# Design review of a minibinder against SarZ

The target was the HTH-type transcriptional regulator SarZ.

Target sequence: MNEDFKQVNDQLVRVFNDILTIEETELKKSEFKDLSIKEMHTIEAIGLHDTKTTSEVAKNLSITVGTLTVAINNLVKKNYVERVRSKEDRRVVMLKLTNRGRLCYRVHQNFHKKMVEAALTDMGDEEKQALIKGLGSLHEFLKEFY

Starting binder sequence: SSLSAKAAIIALILYATAPILDMTENPEFRLKLGAFVLDFIKEISGEEDLDDESLLEILRNLFGKRGFFSDDEIREIVRIYRERRRRQ

Here is the predicted structure of the unmutated complex.
Amino acid sequence: MNEDFKQVNDQLVRVFNDILTIEETELKKSEFKDLSIKEMHTIEAIGLHDTKTTSEVAKNLSITVGTLTVAINNLVKKNYVERVRSKEDRRVVMLKLTNRGRLCYRVHQNFHKKMVEAALTDMGDEEKQALIKGLGSLHEFLKEFY
Amino acid sequence: SSLSAKAAIIALILYATAPILDMTENPEFRLKLGAFVLDFIKEISGEEDLDDESLLEILRNLFGKRGFFSDDEIREIVRIYRERRRRQ
Repeated sequence: MNEDFKQVNDQLVRVFNDILTIEETELKKSEFKDLSIKEMHTIEAIGLHDTKTTSEVAKNLSITVGTLTVAINNLVKKNYVERVRSKEDRRVVMLKLTNRGRLCYRVHQNFHKKMVEAALTDMGDEEKQALIKGLGSLHEFLKEFY
Repeated sequence: SSLSAKAAIIALILYATAPILDMTENPEFRLKLGAFVLDFIKEISGEEDLDDESLLEILRNLFGKRGFFSDDEIREIVRIYRERRRRQ
């Protein structure tokens, strides 16, 4: 590994671990400290305003319905998620966020915004376009598995 | 510009993958996502001539310590990455 690439790799590893550590730390300091990171990501997948079936959320997260059901049960117990019957078909159970779940969602989205803003502070237009291109490449990669 | 911006770009892309790696149960998808990470690191860094030990070191430092991948999975990711490069 040449010296320039080693420096990029060392900084990459440091920044990546710092981001994950900050995310975990901020969650544990918050009023939502009873949540795991996986539960937080489940809340994000349900979203603020719509109701979704368990199948829809499991598809969006690329997990089985069985695995998701365990997470949803815990989130319902913790009063972040509620199950409601569909207006169109009362046999269909939908997921939605409670008021506490929505507050958690908003606080966590603000953390994502602050992290992105901090990373962009010293980027020029070329670097911002490279980031947008990289996110697009990730998105295209992910489409192969849906 | 430079090394710091490249590291930040890669780290943000990897941060976007962390929830996916935490949640997915599809073994083939996990390994292919790991190989995608190596492709992305190569593209941004401009390095073409990394040996297998260097690739293993990168993945171990990024993902092994946090438990995203086992060492066996990391070795398989490098194998997948090399096979794709050979076919191009």

All structures and binding outcomes here were predicted by computation, and none was measured in an assay.

## Trial 1. Positions 41, 45 and 62

Substituting I to V at position 41, S to T at position 45 and L to F at position 62 lowered the binder's predicted potency. In the parent, I41 and S45 lay against target F5, while I41 and L62 both met target L12. Binder L62 also touched target V13 and F16. The variant could not be placed reliably, so crowding by the larger ring was only a possible cause. The starting design remained the parent.

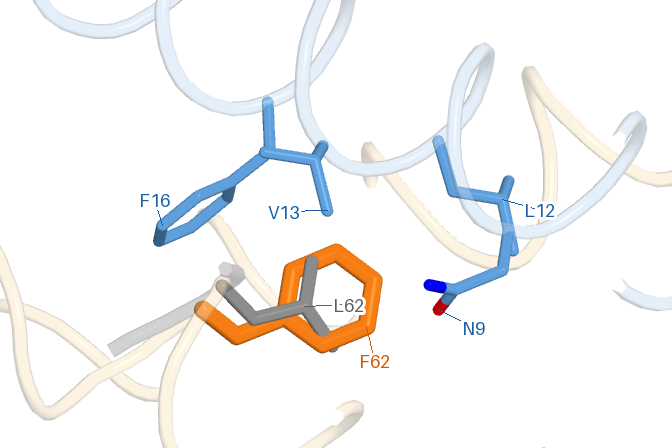
L to F at position 62, with the old side chain in gray, the new one in orange, and target N9, L12, V13 and F16 in blue. The close-ups each come from a single predicted structure, whose polar contacts are dashed; a bond that most other predictions lack is treated as absent in the text.

## Trial 2. Positions 24 and 61

T to Y at position 24 and N to T at position 61 together weakened predicted affinity. The binder's loop residue T24 had only grazed target S62 and I63, and N61 in helix 3 had rested on target V13. With no dependable model of the new complex, neither substitution could be singled out, and both were dropped.

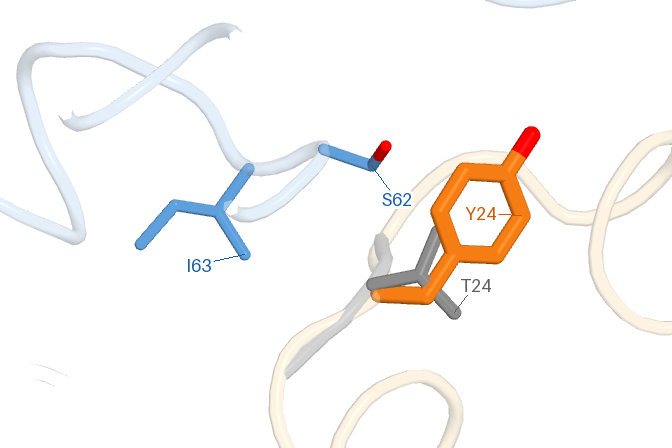
T to Y at position 24, beside target S62 and I63.

## Trial 3. Positions 13 and 27

With I to V at position 13 and P to R at position 27, the modelled interaction benefited. The shorter valine in helix 1 kept target G134 and L135 but gave up L131. Binder I9 gained target A130, and binder T24 gained target S62. Position 27 had no steady target contact before or after. A smaller side chain may have sat better against the glycine, or replacing proline may have affected helix 2. Both substitutions were carried forward.

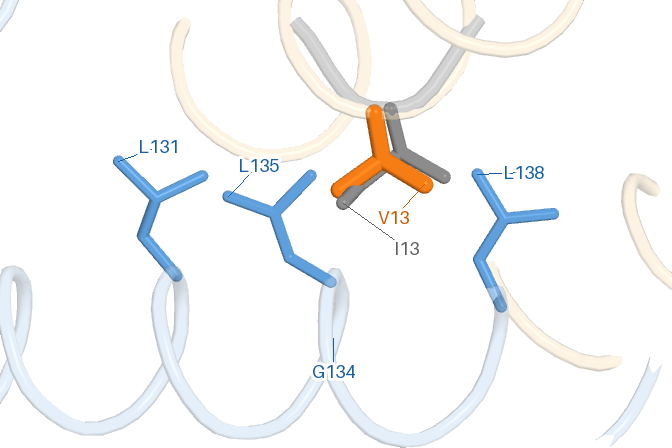
I to V at position 13, with target L131, G134, L135 and L138.

## Trial 4. Positions 36 and 58

F to R at position 36 and I to D at position 58 were predicted to make binding much weaker. Binder F36 had covered target S137, L138 and F141, and binder I58 had met target F5. The variant's placement was uncertain, but burying charges on two largely hydrophobic patches was a plausible cost. The parent stood.

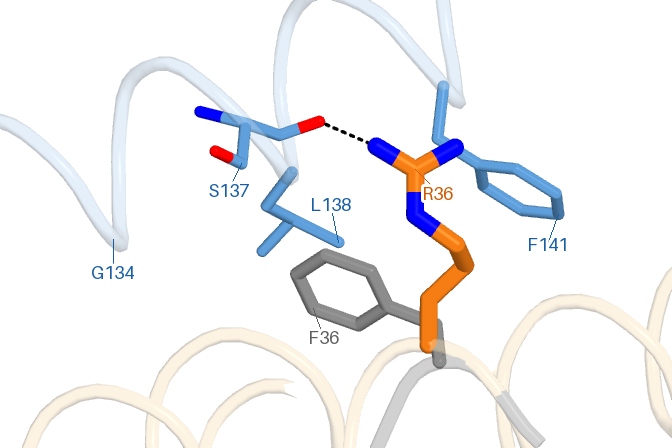
F to R at position 36, with target G134, S137, L138 and F141.

## Trial 5. Positions 25 and 61

E to D at position 25 and N to R at position 61 rendered the binder more potent in the prediction. Binder R61 kept the contact with target V13 and added a salt bridge to target D10. Binder E25 had hydrogen-bonded to target S62, T64 and T67, whereas the shorter D25 held only T67. The salt bridge may have outweighed that loss, although neither substitution was tested alone. Both entered the parent.

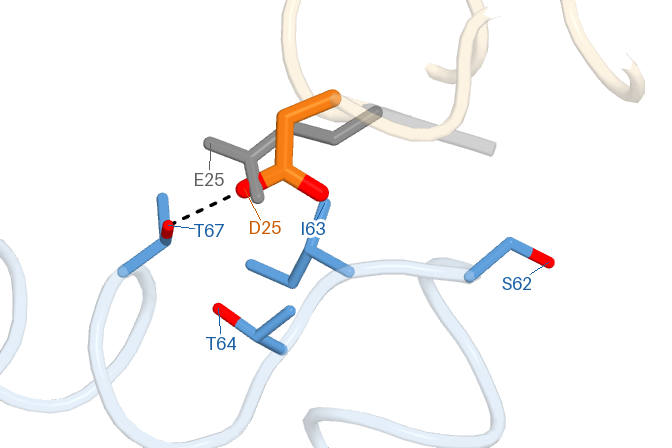
E to D at position 25, beside target S62, I63, T64 and T67.

## Trial 6. Positions 22 and 40

D to E at position 22 and F to M at position 40 reduced computed affinity. Binder D22 had leaned on target K38, but the longer glutamate only brushed target I37, K38 and H41. Binder F40 had lain over target G134, where the lack of a side chain leaves room for a flat ring, and methionine found no lasting contact. Either loss could have mattered, and the pair was discarded.

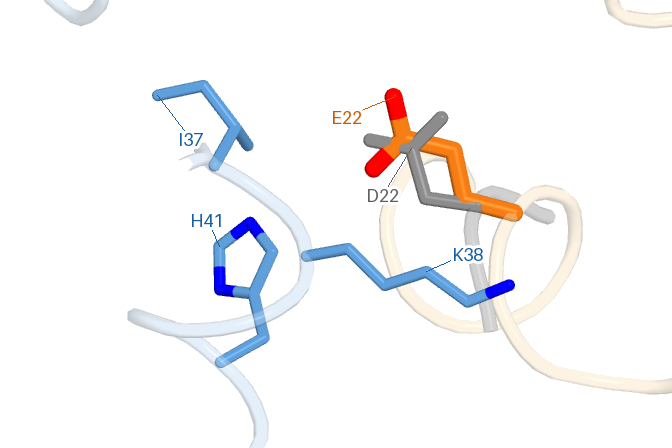
D to E at position 22, near target I37, K38 and H41.

## Trial 7. Positions 6, 14 and 47

With K to L at position 6, L to I at position 14 and E to L at position 47, the predicted interaction suffered badly. Binder L6 settled against target V8, and binder I14 reached target L12 as well as F16. Position 47 kept target F5 but lost its hydrogen bond to N2, while binder L3 and F68 lost target D4 and L20, respectively. These mixed changes did not explain so large a decline. None of the substitutions was kept.

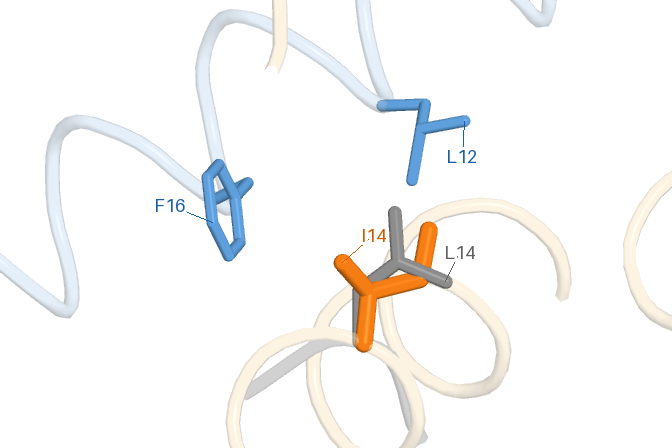
L to I at position 14, with target L12 and F16.

## Trial 8. Positions 24 and 54

On this prediction, T to S at position 24 and S to T at position 54 made binding stronger. Binder S24 preserved the hydrogen bond to the backbone of target S62. Binder T54, one methyl group larger than serine, turned a glancing contact with target M1 into real packing. Elsewhere, binder A18 met target F16, and binder D25 bonded to the backbone of target T64, suggesting a closer fit. This variant became the parent.

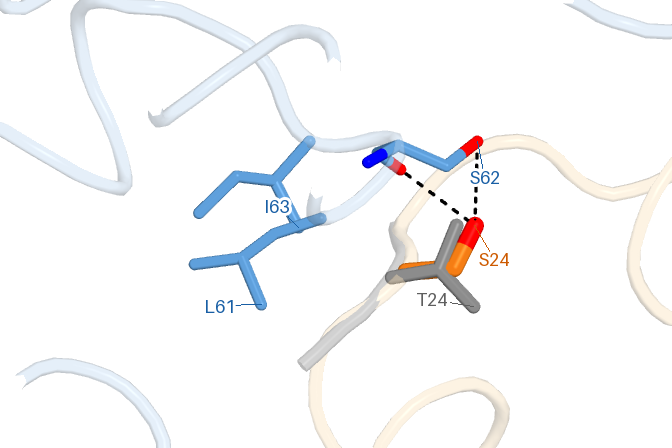
T to S at position 24, beside target L61, S62 and I63.

## Trial 9. Position 17

T to A at position 17 raised the binder's expected potency. Both side chains rested on target L138, so alanine may have helped by removing a hydroxyl from a nonpolar contact, or by stabilizing helix 1. Binder E47 also picked up a hydrogen bond to target N2, and binder F68 reached target F16. The gain belonged to this single substitution, which was retained.

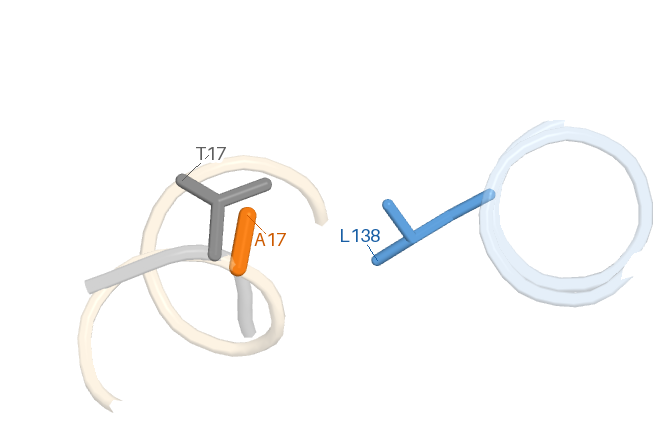
T to A at position 17, with target L138.

## Trial 10. Position 63

F to K at position 63 sharply weakened predicted affinity. The phenylalanine in helix 3 had packed against target F16, whereas lysine made no stable contact. Binder A18 also lost target F16, and binder D22 and D25 lost their packing on target K38 and I63, respectively. Replacing the ring with a charge apparently loosened the interface well beyond one site. The parent kept F63.

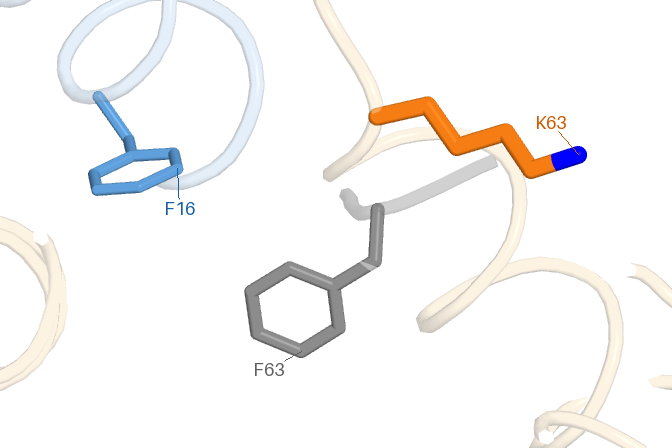
F to K at position 63, with target F16.

## Trial 11. Positions 3, 25 and 32

With L to N at position 3, D to E at position 25 and K to A at position 32, the computed interaction improved. Binder N3 hydrogen-bonded to target D4 and Q7, polar residues that leucine had merely leaned on. The restored E25 bonded to the side chains of both target T64 and T67, where aspartate had reached only the latter. Binder A32 kept target F141 but lost F145.

All three were carried forward. Because position 25 had now changed in both directions within favorable combinations, its own preference remained unresolved.

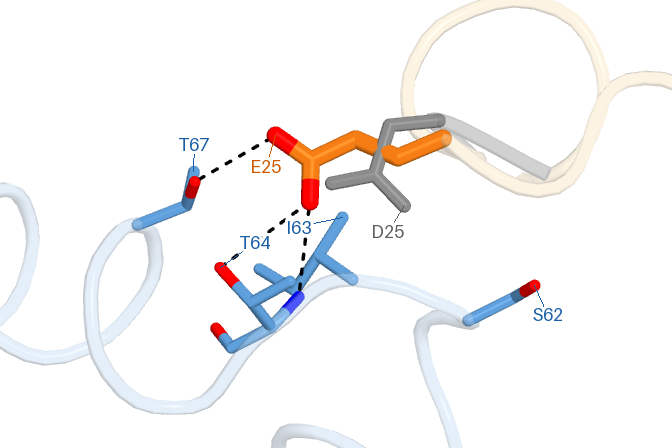
D to E at position 25, beside target S62, I63, T64 and T67.

## Trial 12. Position 47

E to I at position 47 made little difference to predicted binding. In this parent, the loop glutamate touched only target F5. Isoleucine kept that contact and added target N2, suggesting that neither the charge nor extra packing counted for much here. The parent was unchanged.

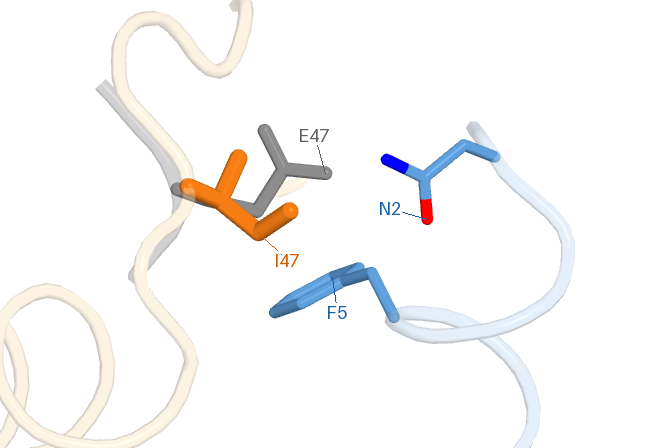
E to I at position 47, near target N2 and F5.

## Trial 13. Positions 1, 13 and 33

S to A at position 1, V to Y at position 13 and L to M at position 33 left the binder less potent in the model. Binder A1 still met target E127, but binder Y13 lost target L135, and position 33 shifted from target F141 to L142. Binder S2 and A5 lost target E127, and binder N3 lost its bond to target D4. The bulky tyrosine may have displaced helix 1, though its effect was not isolated. The variant was set aside.

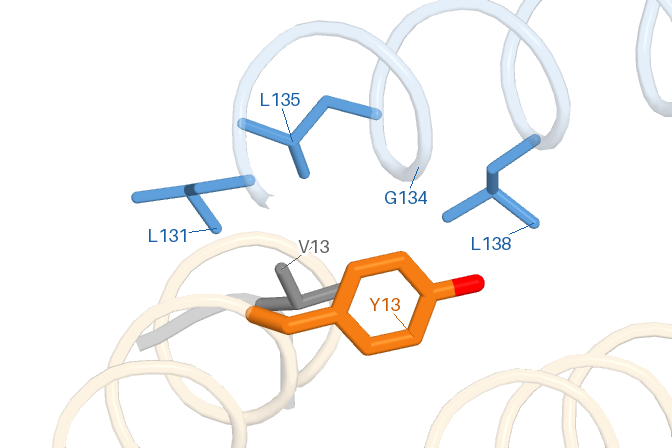
V to Y at position 13, with target L131, G134, L135 and L138.

## Trial 14. Positions 4, 26 and 47

S to K at position 4, N to E at position 26 and E to D at position 47 left predicted affinity about as it was. Binder K4 formed a salt bridge with target D122 and held target Q11 through a backbone hydrogen bond. Position 26 still only skimmed target S62, and binder D47 lost target F5. These changes may have cancelled out or each mattered little, and none was adopted.

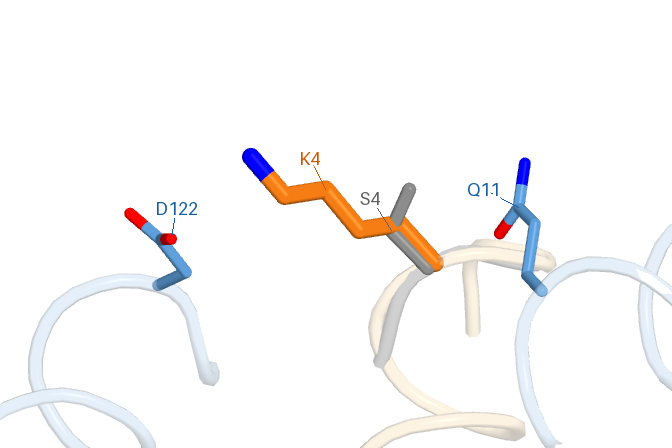
S to K at position 4, with target Q11 and D122.

## Trial 15. Position 45

With S to V at position 45, the modelled interaction was essentially unaffected. The valine in helix 2 touched target V8 as well as F5, and binder E48 bonded to the backbone of target N2, but binder S1 and S2 lost target E127. The added hydrophobic contact brought no net benefit, so serine stayed.

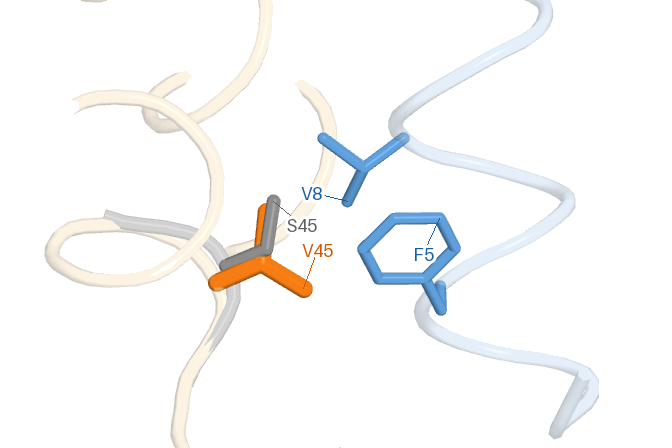
S to V at position 45, near target F5 and V8.

## Trial 16. Positions 61 and 66

R to W at position 61 and R to L at position 66 were predicted to make binding far weaker. Binder R61 had formed a salt bridge with target D10. Binder R66 had formed another with target E24, besides hydrogen-bonding to target N17 and T21. No trustworthy arrangement emerged for the variant, but neither replacement could supply those charge pairs, a likely reason for the decline. Both arginines were retained.

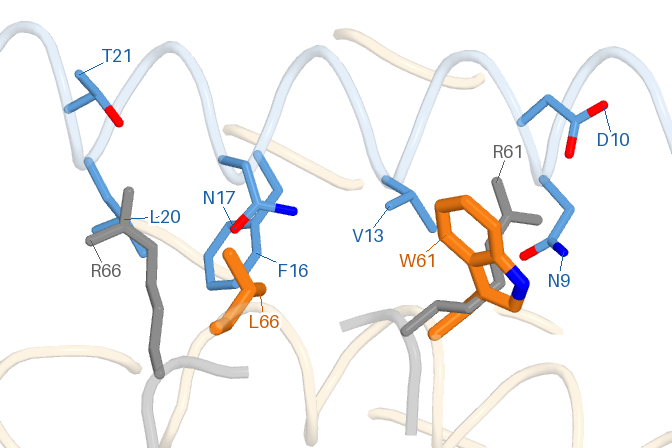
R to W at position 61 and R to L at position 66, laid onto the parent's pose, with target residues including D10, V13, N17, L20 and T21.

## The final design and what the predictions favored

The best design came from trial 11 and was predicted to bind far better than the starting one. It carried the new residues N3, V13, A17, S24, R27, A32, T54 and R61, with position 25 back at glutamate.

Final binder sequence: SSNSAKAAIIALVLYAAAPILDMSENREFRLALGAFVLDFIKEISGEEDLDDETLLEILRRLFGKRGFFSDDEIREIVRIYRERRRRQ

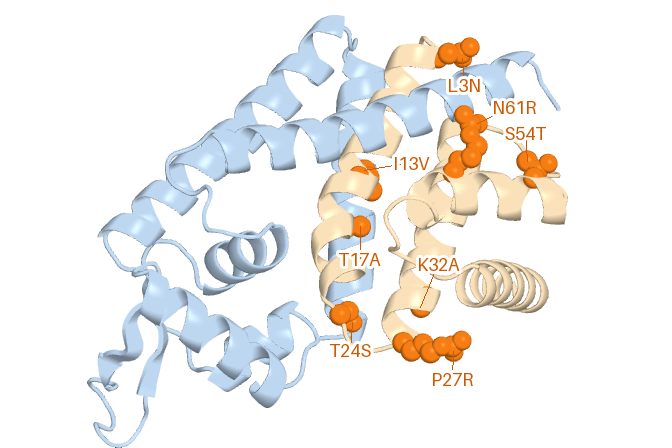
The final complex, with the target in pale blue, the binder in pale orange and side chains that differ from the start as orange spheres.

The predictions favored a broad hydrophobic interface. Binder L14, L62, F63 and F68 surrounded target F16, with F63 the most directly supported, while binder I41 and I58 covered target F5. Binder F29, L33, F36 and F40 lined the target helix from G134 to F145. Facing that same helix, small nonpolar residues were favored: alanine at position 17 and, less certainly, valine at position 13.

Around this core, the favored designs matched polar partners. Binder R61 and R66 paired with target D10 and E24, and binder N3 bonded to target D4 and Q7. A small hydroxyl residue at position 24 and an acidic one at position 25 engaged target S62, T64 and T67. Binder Y15 bonded to target E23 and H112 but was never varied.

Extra hydrophobic contact at positions 45 and 47 earned no clear predicted gain. The predictions argued against a charge at position 63 and, on evidence from combined substitutions, against charges at 36 and 58, bulky rings at 13, 24 and 62, and hydrophobic replacements for the arginines at 61 and 66.